Target, a MerR-family DNA-binding transcriptional regulator from the Rhizobium/Agrobacterium group: MDAFSIGEAAGRLALSPHTLRYYERAGLLDMVARNSAGRRVYTDADLHWISLLMCLRSSGMPIANMKKFSNLVRAGLSNVPDRIALLEQHRAKVVADMAALQSALTIIDGKLQRYRGISNENQIAR

Starting binder, a 114-residue nanobody: DVQLQESGGGLVQAGGSLRLSCAASGSLLNFLFVGWWRQAPGKEREFVARIFLASKIKLADSVKGRFTISIDSAENTLALQMNRLKPEDTAVYYCFALNERSYWGQGTQVTVSS

Structure prediction before any mutation:
């Protein structure tokens, strides 16, 4: 099993150093082990965890909910129903956001079709 | 298990182009990350390009403006278009995918002659 420094982990995920430090300060990486020098040592499982955090954040999960989720994961498997409930709430938000974006895209496409029609008419009238 | 197989490497003159392809045994859209890394002789493997959540692209600064990464959903392949190649781009290029585990291809050699 490979072990990575924070720099190697950030590099492997193509993250800015600021993003990983933010996750550290937010307490989202507390499950990551430390070596005898006190430095975090990242495994493949830790890279997956960070990737999941990126997915949750990118899809609009508030940091407070990400902290709650992280705490549930650190507390062990007795709280899997609580993890499911939190993720189901977030899933519902993502589904709603997808619907809103689809509606916006429909409006934008209509505008583009109209403006392309005006542009063609201007070219033809010349 | 997911298997990744690169193709498209070879020898090319500086300023030339190559297109790398990575075929996957499972859907590339099921991975959080898919991308390309490279390793030059005597150096550590370094990041080249990746796609996050099937749409969010990041390129290493050294290849921005020259390389393009894409997924062909119909062919289930990950592509790396490499233009204006430099001798410094000479490396073994690896396809990479991440979900619950990390998966790496066997690599394809790209050699850029000056």
């Amino acid at each position: 099993m490979d072990a990575f420094s924070i720099g190697e982990a950030a590099g492997r995920l193509a993250l800015s150093p600021h993003t990983l430090r933010y996750y550290e300060r937010a307490g989202l990486l507390d499950m990551v082990a430390r070596n005898s020098a006190g430095r975090r040592v990242y495994t493949d499982a830790d890279l997956h965890w960070i990737s999941l955090l990126m997915c949750l954040r990118s899809s609009g999960m508030p940091i407070a909910n990400m902290k709650k989720f992280s705490n549930l994961v650190r507390a062990g498997l007795s709280n899997v129903p609580d993890r499911i409930a939190l993720l189901e709430q977030h899933r519902a938000k993502v589904v709603a956001d997808m619907a809103a974006l689809q509606s916006a895209l429909t409006i934008i496409d209509g505008k583009l079709q109209r403006y392309r029609g005006i542009s063609n008419e201007n070219q033809i009238a010349r | 298990d997911v298997q990744l197989q690169e193709s498209g490497g070879g020898l090319v003159q500086a300023g030339g182009s190559l297109r790398l392809s990575c075929a996957a045994s499972g859907s590339l859209l099921n991975f959080l990350f898919v991308g390309w890394w490279r390793q030059a002789p005597g150096k550590e493997r370094e990041f080249v390009a990746r796609i996050f959540l099937a749409s969010k692209i990041k390129l290493a600064d050294s290849v921005k403006g020259r390389f393009t990464i894409s997924i062909d959903s119909a062919e289930n392949t990950l592509a790396l278009q490499m233009n204006r190649l430099k001798p410094e781009d000479t490396a073994v290029y690896y396809c990479f995918a991440l979900n619950e585990r990390s998966y790496w291809g066997q690599g394809t050699q790209v050699t850029v002659s000056s």

The site spans two stretches of the target: a helix running into a loop at Gly11 to Ala14, and a helical face bearing His48, Ser51, Met54 and Cys55. The nanobody meets the first with framework residues Trp37, Phe47 and Trp104 and with Lys58 of CDR2. It meets the second with Leu32 of CDR1, Phe52 and Leu53 of CDR2, and Asn99 and Glu100 of CDR3, while Phe33 of CDR1 bridges the two. Numbering is sequential along each chain. All structures and outcomes here are computed predictions, unverified by measurement.

The first design, N99G, removes a CDR3 side chain from a residue whose backbone hydrogen-bonds to target His48. According to the prediction, it makes the binder better at holding the target. Gly99 keeps that bond, binder Phe96 comes to rest against target Arg12, and binder Glu100 leaves His48. A backbone bond needs no side chain, and glycine may let the loop settle more comfortably. This variant becomes the parent sequence.

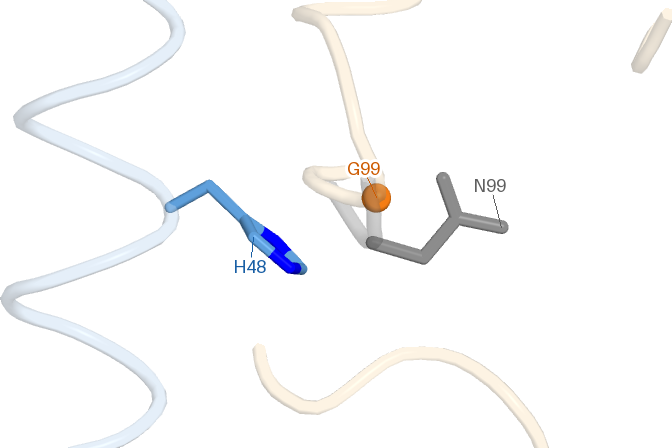
N99G beside target His48, with the old side chain in gray, the new residue in orange and the target in blue. Throughout, dashed lines are the polar contacts of just the one model drawn; the text follows the consensus of the predictions, so the two can differ.

L53Y puts an aromatic ring in CDR2, where leucine lies against target Cys55. Given this mutation, the model would expect diminished binding. The variant has no reliable pose, so contacts cannot explain the loss, though tyrosine may be too bulky. Leu53 stays.

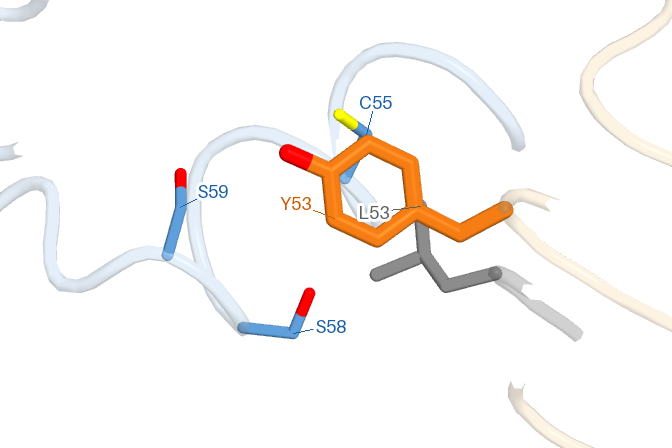
L53Y with target Cys55, Ser58 and Ser59.

F52V+L98V shrinks two hydrophobic binder residues: Phe52, which touches target Met54, and Leu98 of CDR3, which touches target Leu47. The predicted interaction suffers badly, and no dependable binding mode emerges. Valine may fall short of either partner, but the two effects cannot be separated. Neither mutation is kept.

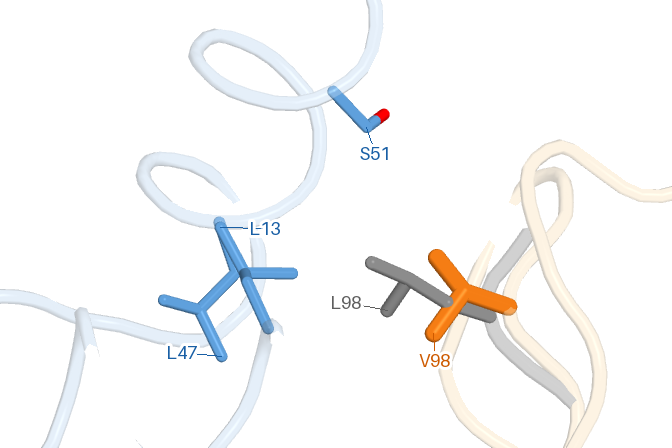
L98V, laid onto the parent's pose, with target Leu13, Leu47 and Ser51.

L98I replaces the leucine beside target Leu47 with its isomer. The result is a large loss of predicted affinity, with the binder's placement uncertain. Size is unchanged, so shape is the likely problem: isoleucine branches at the beta carbon, next to the backbone. The parent sequence stands.

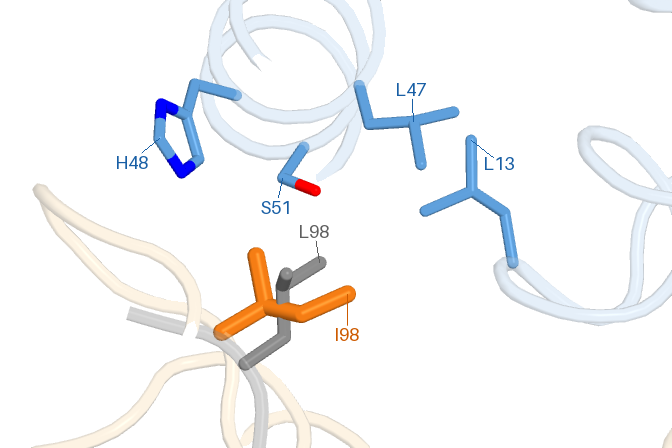
L98I with target Leu13, Leu47, His48 and Ser51.

L53H offers target Cys55 a polar ring in place of leucine. In silico, affinity declines sharply relative to the parent sequence. No trustworthy pose shows why, but the largely nonpolar cysteine may prefer an aliphatic neighbor. The mutation is dropped.

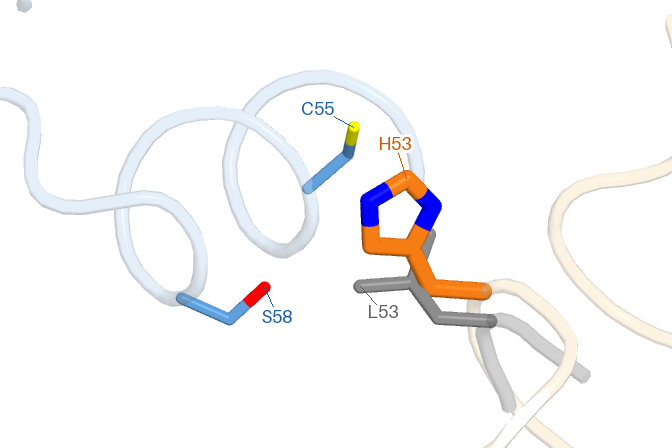
L53H with target Cys55 and Ser58.

L32F enlarges the CDR1 residue that rests on target Ser51 and Cys55. Predicted binding goes up. Phe32 keeps both partners and reaches target His48 and Leu52, while binder Lys56 gains a hydrogen bond to target Ser58. The broad ring probably covers these successive helical turns more fully than leucine can. L32F joins N99G in the parent sequence.

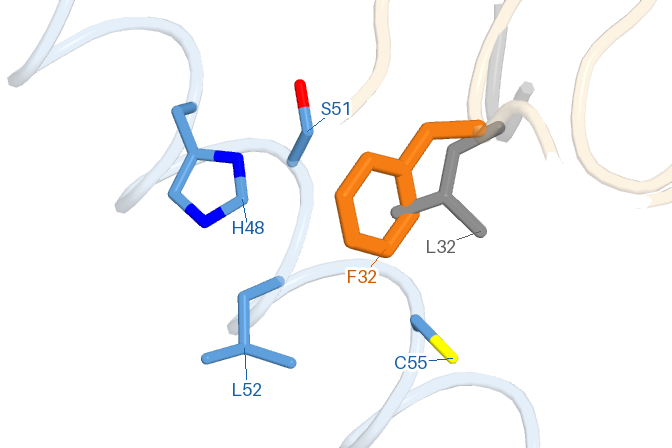
L32F with target His48, Ser51, Leu52 and Cys55.

S102G replaces a CDR3 serine that hydrogen-bonds to target Asp44. According to the prediction, the binder becomes worse at holding the target. Gly102 makes no lasting contact, and binder Phe33 slips off target Ser51. Depriving Asp44 of a polar partner is a plausible cost. The parent sequence is unchanged.

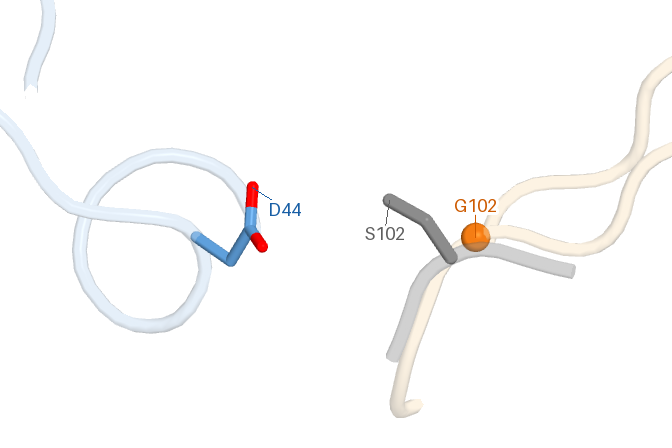
S102G beside target Asp44.

S102T adds a methyl group to that same partner of Asp44, retaining the hydroxyl. The model would expect essentially unaltered binding. Thr102 only grazes the aspartate, which suggests that serine's particular hydrogen bond is not indispensable. The mutation is not carried forward.

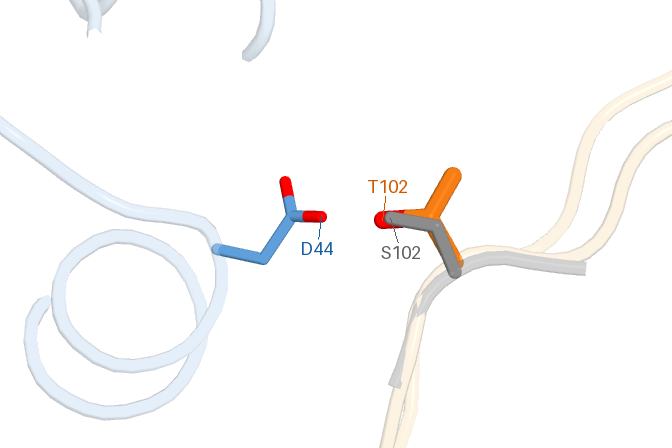
S102T beside target Asp44.

L98T puts a small polar residue where leucine now lightly brushes target Leu13, Leu47 and Ser51. The modelled interaction suffers greatly. Thr98 only skims target Arg12 and Ser51, although binder Glu100 returns to target His48. Like valine and isoleucine, threonine is beta-branched, a shape this position seems to tolerate poorly. It is set aside.

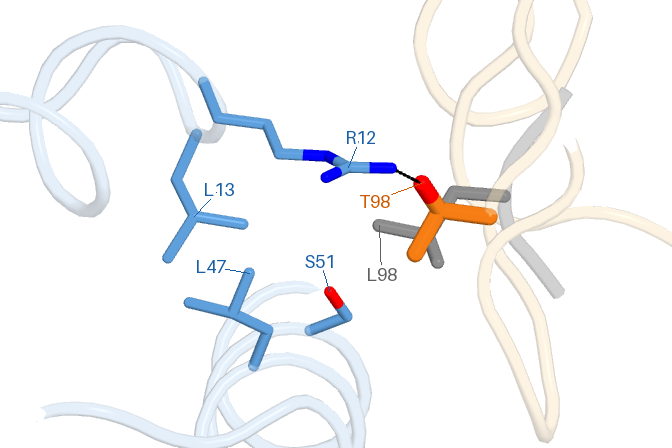
L98T with target Arg12, Leu13, Leu47 and Ser51.

L98R+S102G exchanges that loosely seated leucine for a long, positive side chain and removes the serine bonded to target Asp44. The pair brings a gain in predicted affinity. Arg98 forms a salt bridge with Asp44 and lies against target Ser51, while Gly102 hardly reaches Asp44. Binder Glu100 regains target His48, though Gly99 loses its bond there and binder Phe33 leaves target Ser51 and Met54. Since S102G alone is unfavorable on the same parent, arginine appears responsible, probably by giving the aspartate a charged partner. Both mutations enter the parent sequence.

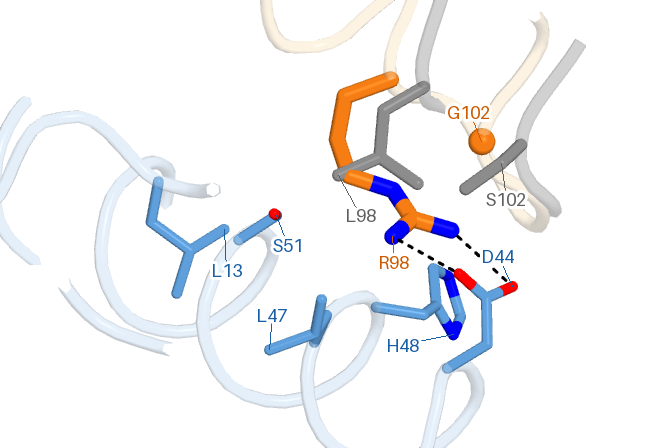
L98R+S102G with target Leu13, Asp44, Leu47, His48 and Ser51.

F52I removes the CDR2 ring that covers target Met54 and Cys55. In silico, affinity falls far below that of the parent sequence. Ile52 touches both residues, and binder Phe33 and Leu53 even add contacts, but binder Lys56 loses its bond to target Ser58 and binder Lys58 no longer presses on target Ala14. The ring may suit the sulfur-bearing side chains and help position CDR2. Phe52 stays.

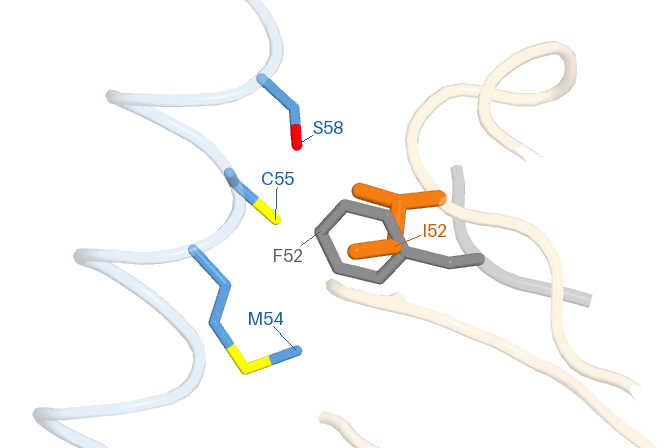
F52I with target Met54, Cys55 and Ser58.

E100W places a large aromatic residue in CDR3, where glutamate leans on target His48. Predicted binding goes down steeply. Trp100 still meets His48, so the contacts do not explain the drop; added bulk or lost charge may matter. Glu100 is retained.

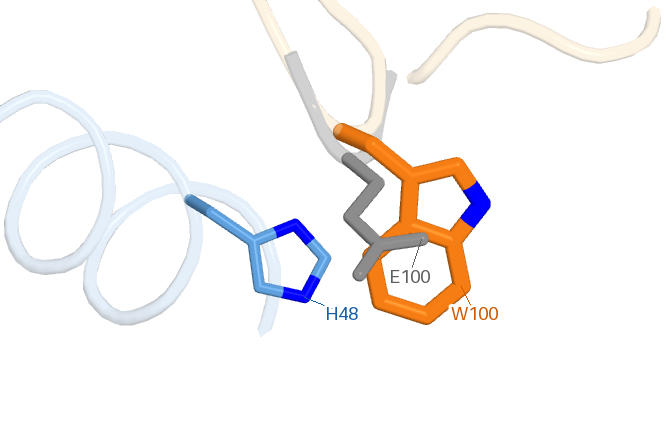
E100W beside target His48.

F33Y adds a hydroxyl to the CDR1 ring resting on target Leu13. According to the prediction, it makes the binder much worse at holding the target, and no convincing pose is found. The hydroxyl may be crowded or lack a polar partner beside the leucine. Phe33 stays.

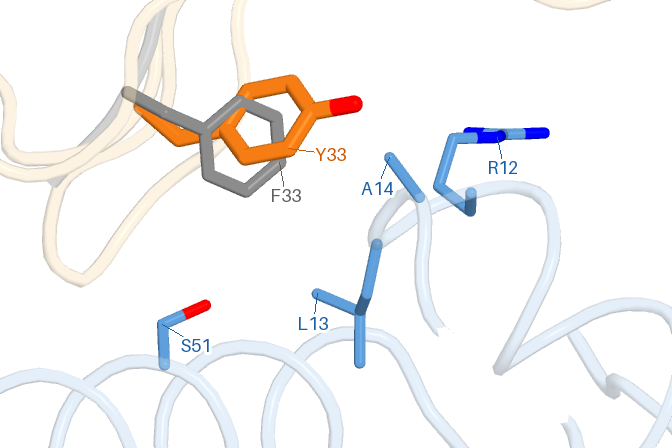
F33Y, laid onto the parent's pose, with target Arg12, Leu13, Ala14 and Ser51.

F32S trades the ring spanning target His48, Ser51, Leu52 and Cys55 for a small polar side chain. The model would expect greatly diminished binding. Ser32 makes only glancing contact with Ser51 and Cys55. New contacts from binder Arg50, Phe52 and Gly99 apparently cannot replace the lost coverage of the helix. The mutation is discarded.

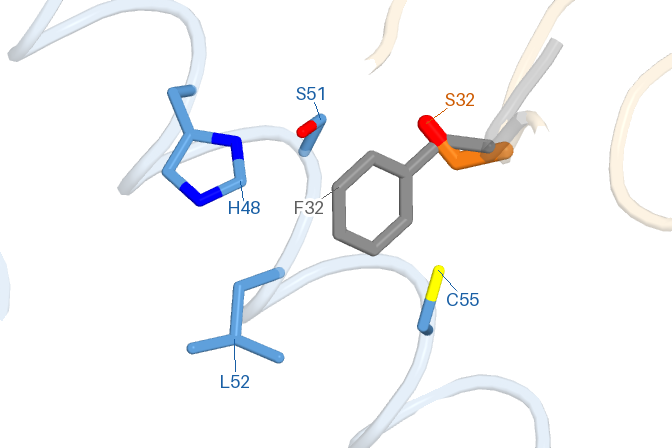
F32S with target His48, Ser51, Leu52 and Cys55.

L53Y recurs on the current parent sequence, where leucine still touches target Cys55. The computed interaction suffers severely. Tyr53 keeps that contact, but binder Lys56 loses its bond to target Ser58 and binder Trp104 leaves target Arg12. Fitting the ring may shift the binder. Leu53 is kept.

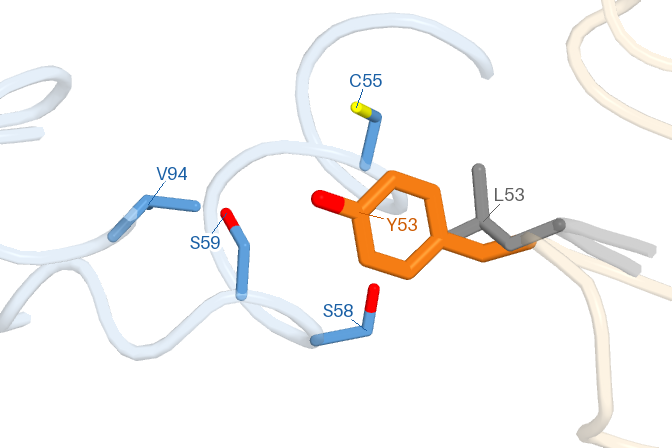
L53Y with target Cys55, Ser58, Ser59 and Val94.

F96I replaces the CDR3 ring lying against target Arg12. Predicted affinity is roughly at parity. Ile96 has no persistent contact, and binder Trp104 also leaves Arg12, while binder Trp37 replaces Lys58 in packing against target Ala14. The ring's contact therefore seems dispensable, but the parent sequence stands.

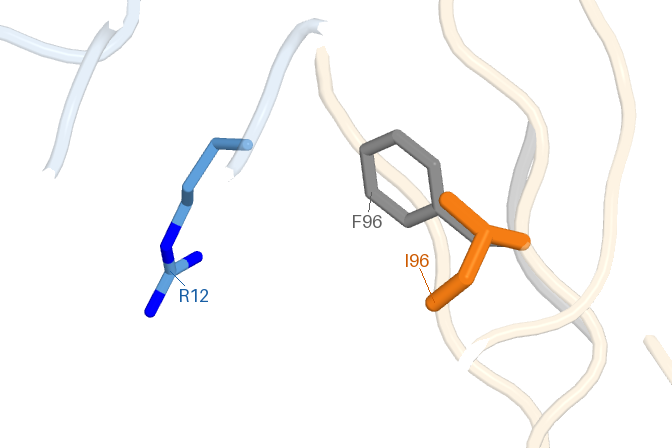
F96I beside target Arg12.

The best design, predicted to bind far better than the starting nanobody and with a confidently modelled interface, is L32F+L98R+N99G+S102G: DVQLQESGGGLVQAGGSLRLSCAASGSLLNFFFVGWWRQAPGKEREFVARIFLASKIKLADSVKGRFTISIDSAENTLALQMNRLKPEDTAVYYCFARGERGYWGQGTQVTVSS

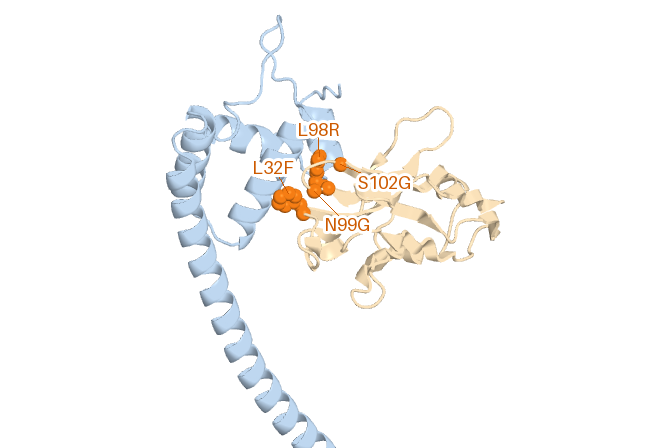
The final complex, with the target in pale blue, the binder in pale orange and the side chains that differ from the start as orange spheres.

The predictions favor a closely fitted nonpolar surface over the target's His48 to Cys55 helix: phenylalanine at binder positions 32 and 52 and leucine at 53, with Phe33 against target Leu13. In CDR3 they favor glycine at 99, glutamate over tryptophan at 100, and an arginine at 98 reaching target Asp44, which is tested only alongside Gly102. Binder Lys56 and Lys58 supply hydrogen bonds, and framework Trp37, Phe47 and Trp104 cover target Arg12 and Ala14, though none of these is varied. Position 96 tolerates isoleucine. The predictions disfavor beta-branched residues at 52 and 98, tyrosine or histidine at 53, an added hydroxyl at 33, serine at 32, and glycine at 102 without Arg98.